Q: The target is a bacterial HTH cro/C1-type domain-containing protein: MKKVKQKMIPNSLRKCRRARGLTQKEVAHILGLNTTGLISRWENGVCFPNPLTIIKLAILYRTMADGLFIDLRRSLKDEIHKAEKKLLRKKANYQND

The starting binder is an antibody Fv, numbered sequentially along each chain: VH: EVQLVESGGGLVQPGGSLRLSCAASGFTISDYVMHWVRQAPGKGLEWVGLILVARDYIIYDPKFQDRATISADNSKNTAYLQMNSLRAEDTAVYYCARQYYDYLDYWGQGTLVTVSS VL: DIQMTQSPSSLSASVGDRVTITCRASRDSLGNLNWYQQKPGKAPKVLIYYNIMLAEGVPSRFSGSGSGTDYTLTISSLQPEDFATYYCLQPGGKSNTFGQGTKVEIK

The two are predicted to dock like this:
Amino acid sequence: MKKVKQKMIPNSLRKCRRARGLTQKEVAHILGLNTTGLISRWENGVCFPNPLTIIKLAILYRTMADGLFIDLRRSLKDEIHKAEKKLLRKKANYQND
Amino acid sequence: EVQLVESGGGLVQPGGSLRLSCAASGFTISDYVMHWVRQAPGKGLEWVGLILVARDYIIYDPKFQDRATISADNSKNTAYLQMNSLRAEDTAVYYCARQYYDYLDYWGQGTLVTVSS
Amino acid sequence: DIQMTQSPSSLSASVGDRVTITCRASRDSLGNLNWYQQKPGKAPKVLIYYNIMLAEGVPSRFSGSGSGTDYTLTISSLQPEDFATYYCLQPGGKSNTFGQGTKVEIK
Repeated sequence: MKKVKQKMIPNSLRKCRRARGLTQKEVAHILGLNTTGLISRWENGVCFPNPLTIIKLAILYRTMADGLFIDLRRSLKDEIHKAEKKLLRKKANYQND
Repeated sequence: EVQLVESGGGLVQPGGSLRLSCAASGFTISDYVMHWVRQAPGKGLEWVGLILVARDYIIYDPKFQDRATISADNSKNTAYLQMNSLRAEDTAVYYCARQYYDYLDYWGQGTLVTVSS
Repeated sequence: DIQMTQSPSSLSASVGDRVTITCRASRDSLGNLNWYQQKPGKAPKVLIYYNIMLAEGVPSRFSGSGSGTDYTLTISSLQPEDFATYYCLQPGGKSNTFGQGTKVEIK
């Protein structure tokens, strides 16, 4: 399999589900879904569960919500820290003036 | 400067087939999910399907499942929609769009397919 | 799969008016709702994603709200460039579903 950088939504949903020994059909049933298609799409990173659903999945999979999206968290960490540093420099320059 | 350019539209007889192309520039399609969306004249938007190009993972609206094929060619940086058994109701502008995270951030200008007897 | 009902299907408004457009889903998608703007002869462009987030370059007069099955797009003070057709989009079990659209016209 060729490894490429992707803009799909990075996630550990399939890994966490399998670690709990759950099928997609069982998860769909618990969430009140009639089909497994949406779970498959989440696991493949082609759409994002809403925040409430993310919390439900974290509970079901016995993990914290951002543990389901650890690679996404890592990719966003640098963005947020860069923006925070820029804000802090702006505040320091203003106070020195 | 992300661009998507659809082509391959035109006049087709009922029962015919055609293949639409979506040529991408400014990004590599194997990094993204690509969508096809159509719009009949004077009507709303209708989702056709998607491809996660890196994994050849494809989803179709059930309405098109048995007569549409979505594919991609990474060497040409191009996504495709093949439609068979065309009918008058397939007359529409066909758009391709790039998915970024959870939304379609860039769209092509569309290619018109006219199916008439 | 999920049916999306957008209201109203069309409306006439004046510059400066507050405009509210709703999308109602037949059931909770467990996903996120996005809003798209389309001007005549043009491709759609994203306006709001993840229910409430403004896309880059979208003016703050646009806002999104709602959850579950009921979602709202609000334009706080309509401008001449806002006369367009607006669509919501939401995932379903087997497909992605657009609302039928709301055309906003000059009164």

Where do they meet?

A: The heavy chain meets target K7, M8 and the stretch from S40 to F48. The light chain covers target L31, L33, R41, W42, F48, N50 and T53. Every structure and binding effect here is computed, not measured.

Q: What's the verdict on heavy I59Y? This CDR-H2 isoleucine rests against target R41.

A: Strongly unfavorable: much weaker predicted binding. No reliable pose emerges; a ring may be too bulky beside R41.

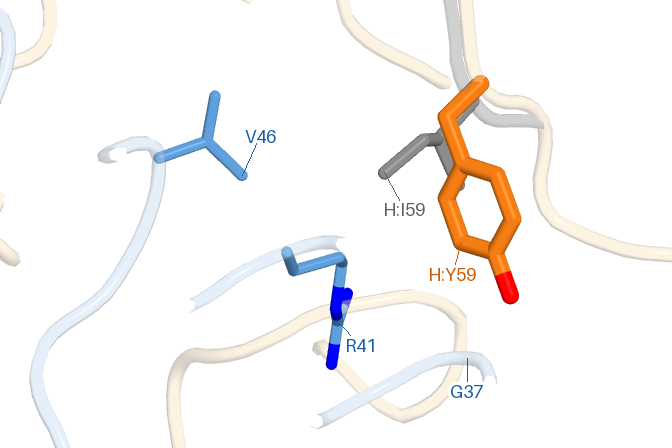
Heavy I59Y overlaid on the parent pose near target R41 and V46, with the old side chain gray, the new orange and target residues blue. Dashes in these pictures mark polar contacts in a single prediction; the text follows the consensus of the predictions, so the two can differ.

Q: Light L30, in CDR-L1, nestles among target L31, L33, W42 and T53, its backbone hydrogen-bonding to N50 and T53. How does L30I compare with the parent sequence, the best design so far?

A: Its predicted affinity falls short. The pose is uncertain, but branching nearer the backbone probably fits this hydrophobic pocket poorly.

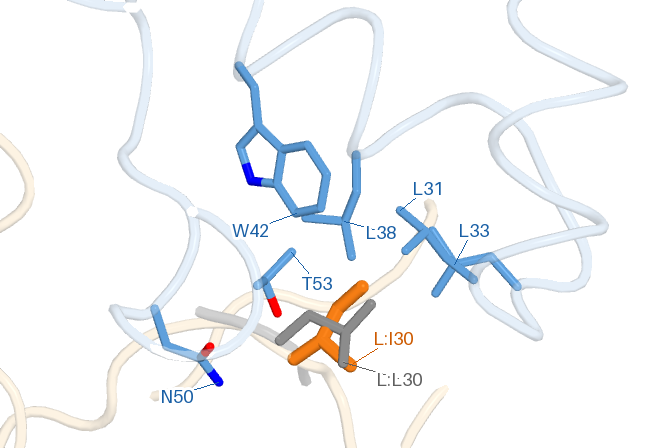
Light L30I among target L31, L33, W42 and T53.

Q: What would you anticipate from light S29E with light P91A? Both original residues graze target L38, and P91, in CDR-L3, also brushes R41.

A: A steep predicted decline, without a dependable pose. Such faint contacts don't explain it, and either substitution could be responsible.

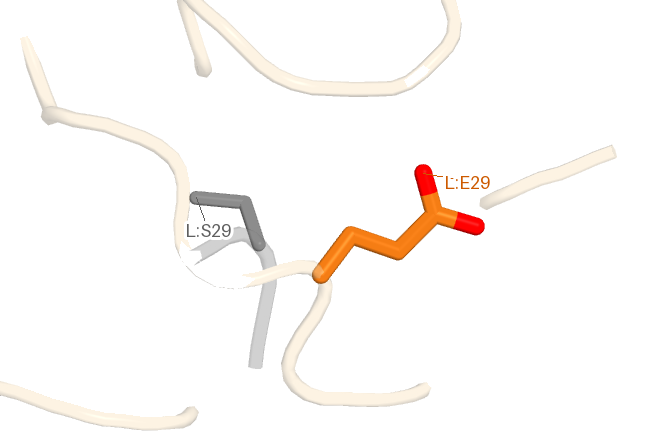
Light S29E, with no target residue close enough to draw.

Q: And the verdict on heavy Y101V with light P91G? Y101, in CDR-H3, skims target K7, I9, L72 and L76; P91 skims L38 and R41.

A: Unfavorable: weaker predicted binding and an unresolved pose. Valine shortens the reach and glycine may loosen the loop, but their effects can't be separated.

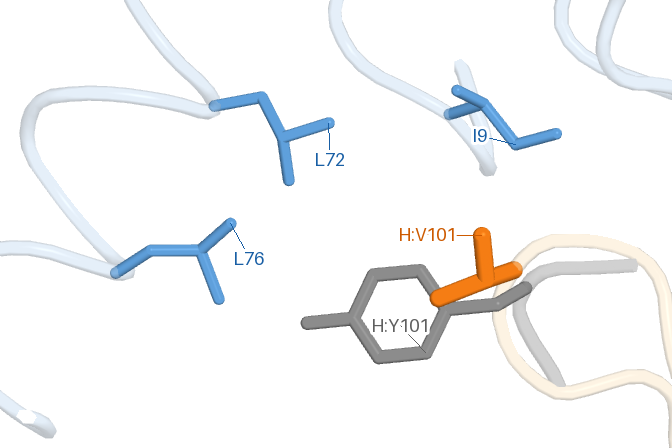
Heavy Y101V near target I9, L72 and L76.

Q: How does light P91T alone compare, at that light contact with target L38 and R41?

A: It is predicted to fall far short, with no trustworthy pose. All three variants lacking this proline lose ground, suggesting that its ring shapes CDR-L3 for binding.

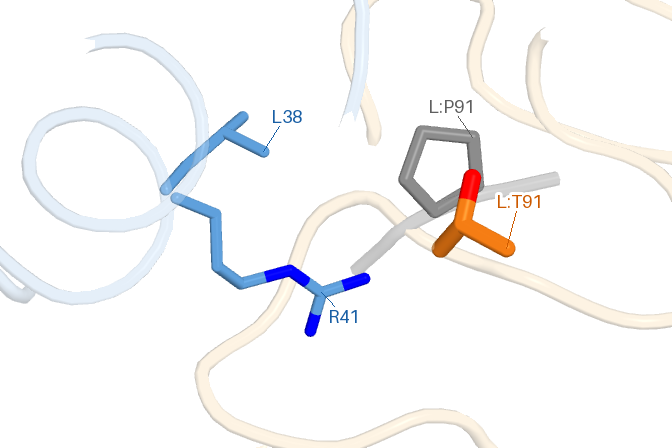
Light P91T beside target L38 and R41.

Q: What would you expect from heavy D31E with heavy Y57F? D31, in CDR-H1, shares a backbone hydrogen bond with target K7. Y57, in CDR-H2, hydrogen-bonds to target S40 and lies against N44 and V46.

A: Essentially no predicted change, so the parent sequence stays. E31 leans on K7 without the backbone bond; F57 keeps N44 and V46 but loses the S40 bond. Either both matter little or they offset each other.

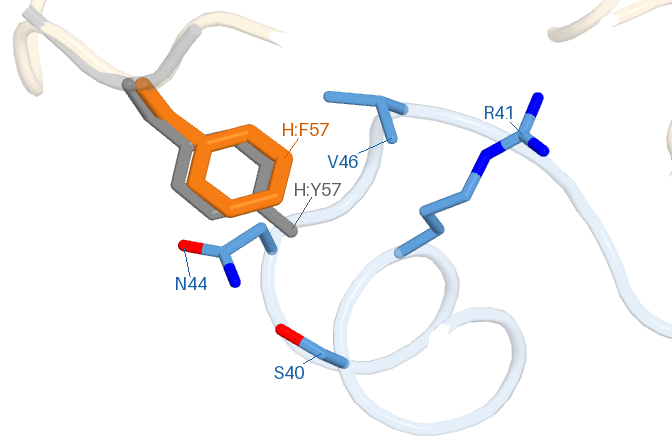
Heavy Y57F near target S40, N44 and V46.

Q: What's the verdict on heavy Y57R, replacing that same ring beside target S40, N44 and V46?

A: Unfavorable: binding is modelled as weaker, and the pose is unclear. Arginine gives up the ring and brings positive charge near target R41, either of which could hurt.

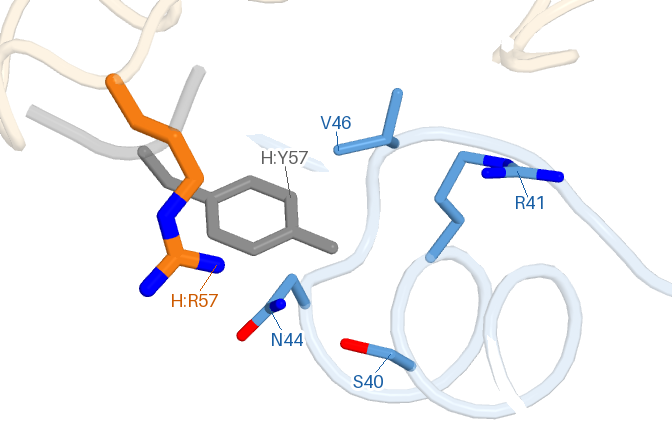
Heavy Y57R near target S40, R41, N44 and V46.

Q: How does heavy Y101R compare? The tyrosine only grazes target K7, I9, L72 and L76.

A: It outperforms the parent sequence in predicted affinity and is carried forward. R101 just brushes I9 and L76, while heavy D102 loses its hydrogen bond to the target F48 backbone. These contacts don't explain the gain.

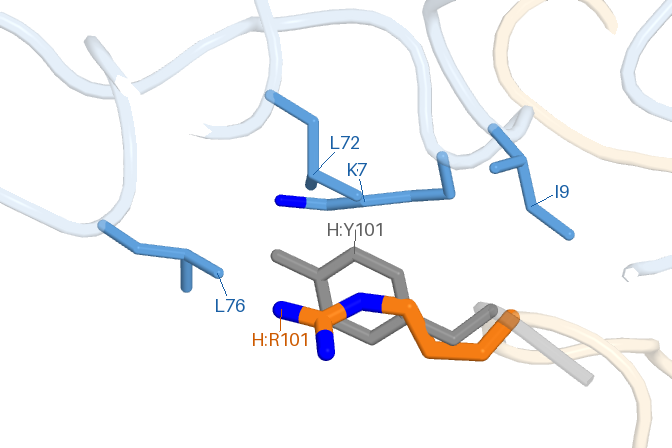
Heavy Y101R near target K7, I9, L72 and L76.

Q: What would you anticipate from heavy Y57F with light K94S? Y57 meets target S40, N44 and V46; K94, in CDR-L3, skims T35 and R41.

A: A predicted decline. F57 again loses the S40 bond, and S94 brushes only R41. The earlier neutral pair makes K94S a suspect, but the parent sequence has changed too.

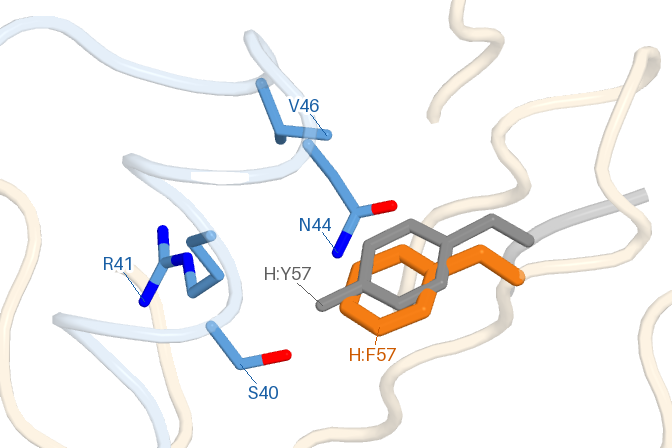
Heavy Y57F beside target S40, R41, N44 and V46.

Q: What's the verdict on heavy Q99N with light G93R? Q99, in CDR-H3, hydrogen-bonds to the target V46 backbone, and the backbone of G93, in CDR-L3, to target R41.

A: Favorable: stronger predicted binding, so both join the parent sequence. Both bonds persist, and R93 adds contact with target L33. Heavy D31 settles against target K7 and heavy R101 against Q6 and I9, while heavy L52 leaves V46. A closer overall fit may explain it, though neither substitution can take sole credit.

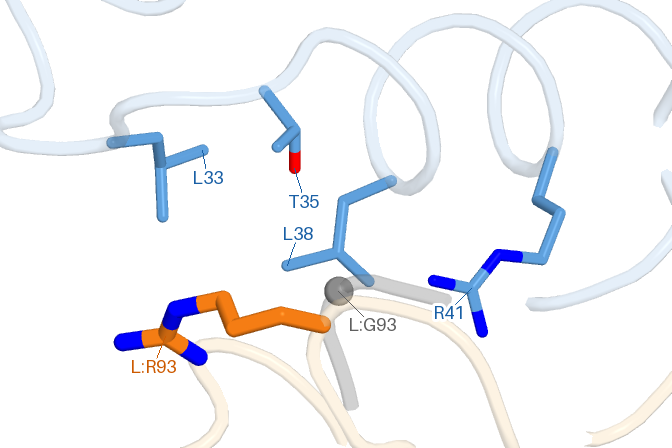
Light G93R near target L33, T35, L38 and R41.

Q: How does heavy R98Y with light S95Q compare? R98, at the base of CDR-H3, has no consistent target contact; the S95 backbone hydrogen-bonds to target R41.

A: It falls far short in prediction, with no reliable pose. Tyrosine might disturb CDR-H3, or glutamine might crowd the loop holding R41.

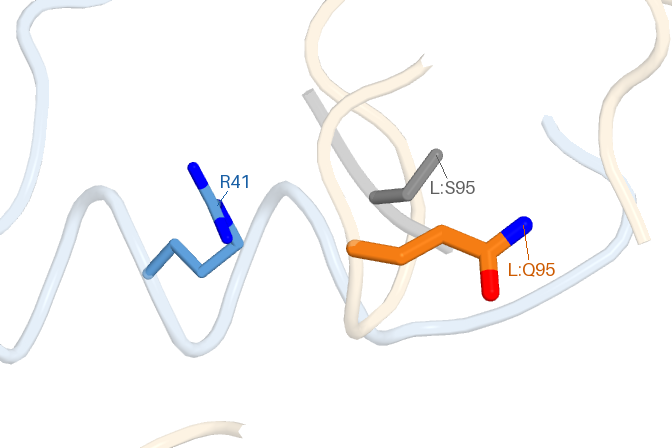
Light S95Q beside target R41.

Q: What would you expect from heavy D31Y with heavy I59F? D31 now forms a salt bridge with target K7, and I59 rests on R41.

A: A large predicted decline, and an uncertain pose. Tyrosine cannot make that salt bridge, and phenylalanine echoes the earlier ring at 59, so both may contribute.

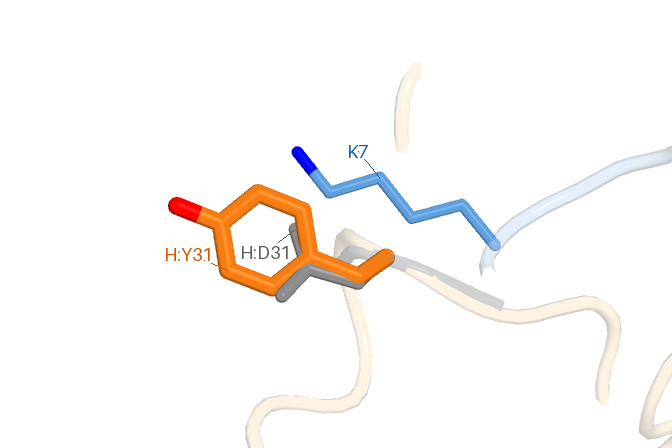
Heavy D31Y overlaid on the parent pose beside target K7.

Q: What's the verdict on heavy R101T with light G92Y? R101 hydrogen-bonds to target Q6 and lies against Q6 and I9; the G92 backbone bonds to target R41.

A: Strongly unfavorable: much weaker predicted binding, without a credible pose. Threonine lacks arginine's reach and tyrosine may crowd CDR-L3, but this step can't apportion the loss.

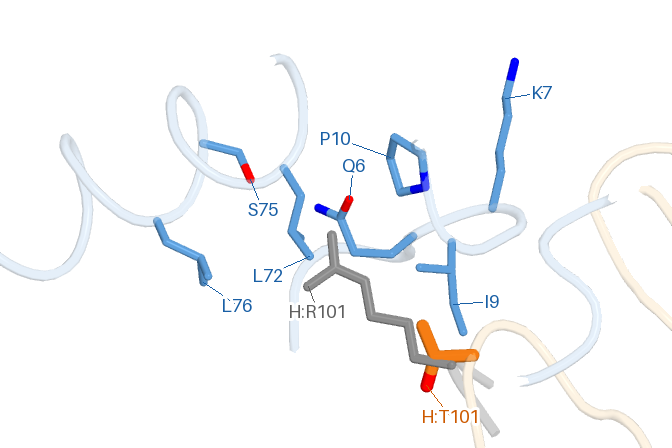
Heavy R101T overlaid on the parent pose near target Q6, K7 and I9.

Q: How does light G92Q alone compare, at that backbone bond to target R41?

A: Its predicted affinity falls far short, and no pose is dependable. Both replacements suggest that this spot needs glycine's small size or backbone freedom.

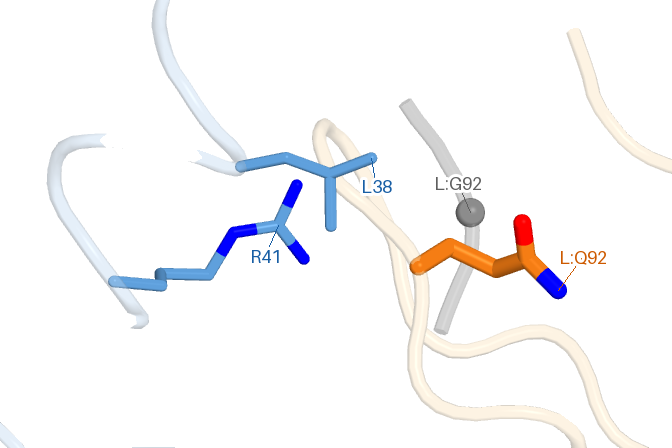
Light G92Q overlaid on the parent pose near target L38 and R41.

Q: What would you anticipate from heavy F27L? This CDR-H1 residue has no lasting target contact.

A: Essentially no predicted change, and it isn't kept. Leucine makes no steady contact either, and presumably supports the loop similarly.

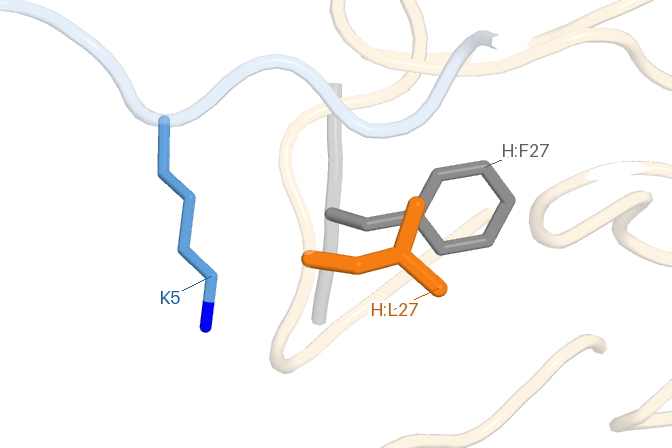
Heavy F27L with target K5.

Q: What's the verdict on heavy Y100T with heavy R101L? Y100 grazes target Q6, while R101 bonds to Q6 and touches I9.

A: Strongly unfavorable: much weaker modelled binding, with the pose in doubt. Leucine's side chain cannot hydrogen-bond to Q6, and losing the neighboring ring may also reshape CDR-H3.

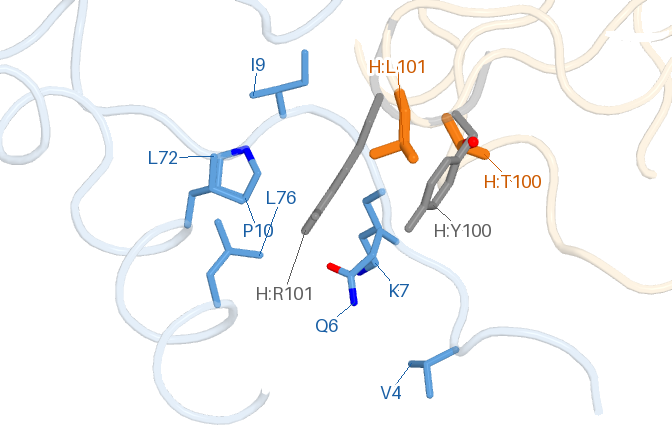
Heavy Y100T and R101L overlaid on the parent pose near target Q6, K7 and I9.

Q: How does heavy L52A compare? This CDR-H2 leucine presses against target M8 and N44.

A: It outperforms the parent sequence in predicted affinity and is kept. A52 only brushes M8 and V46, but heavy V33 gains contact with M8, heavy A54 meets target K5, and heavy R55 bonds to the target K2 backbone. Heavy R101 loses its close fit against Q6. Trimming the side chain probably lets the target's N-terminal segment settle closer.

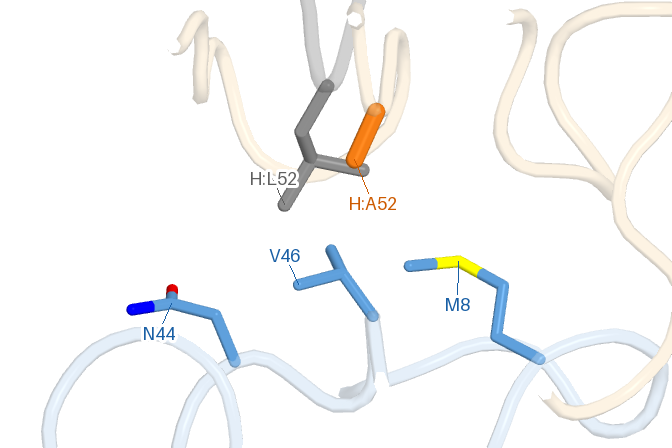
Heavy L52A near target M8, N44 and V46.

Q: Which design is best overall?

A: The one carrying heavy L52A, Q99N and Y101R with light G93R. It has a confidently modelled interface and far better predicted binding than the start: VH: EVQLVESGGGLVQPGGSLRLSCAASGFTISDYVMHWVRQAPGKGLEWVGLIAVARDYIIYDPKFQDRATISADNSKNTAYLQMNSLRAEDTAVYYCARNYRDYLDYWGQGTLVTVSS VL: DIQMTQSPSSLSASVGDRVTITCRASRDSLGNLNWYQQKPGKAPKVLIYYNIMLAEGVPSRFSGSGSGTDYTLTISSLQPEDFATYYCLQPGRKSNTFGQGTKVEIK

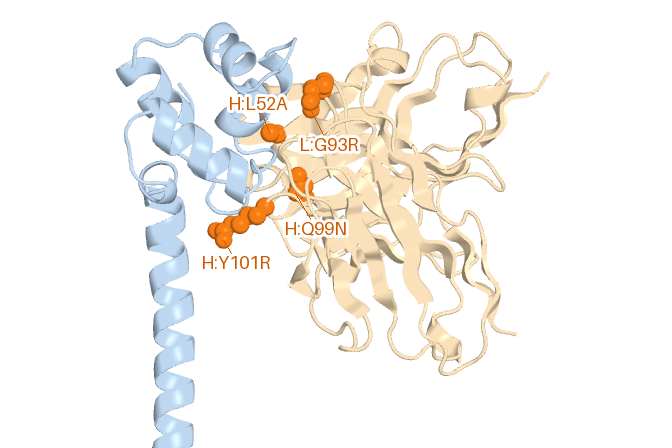
The whole final complex, with the target pale blue, the binder pale orange and changed side chains as orange spheres.

Q: What does this target want from a binder?

A: On the light chain, the predictions favor leucine at 30 against target L33 and W42, and a CDR-L3 that keeps P91 and G92, with the backbones of 92, 93 and 95 holding target R41.

On the heavy chain, they favor a small residue at 52, an aromatic ring at 57 over target N44 and V46, and a long, hydrogen-bonding arginine at 101, which in the final model reaches the target Q6 and M8 backbones. Heavy D102 and light Y50 meet target F48. Heavy N99, bonding to the target V46 backbone, and light R93, against L33, are supported only as a pair.

The predictions argue against rings at heavy 59, arginine at heavy 57, isoleucine at light 30, and replacing light P91 or G92. Added positive charge isn't necessarily a liability on this basic target; its position appears to decide.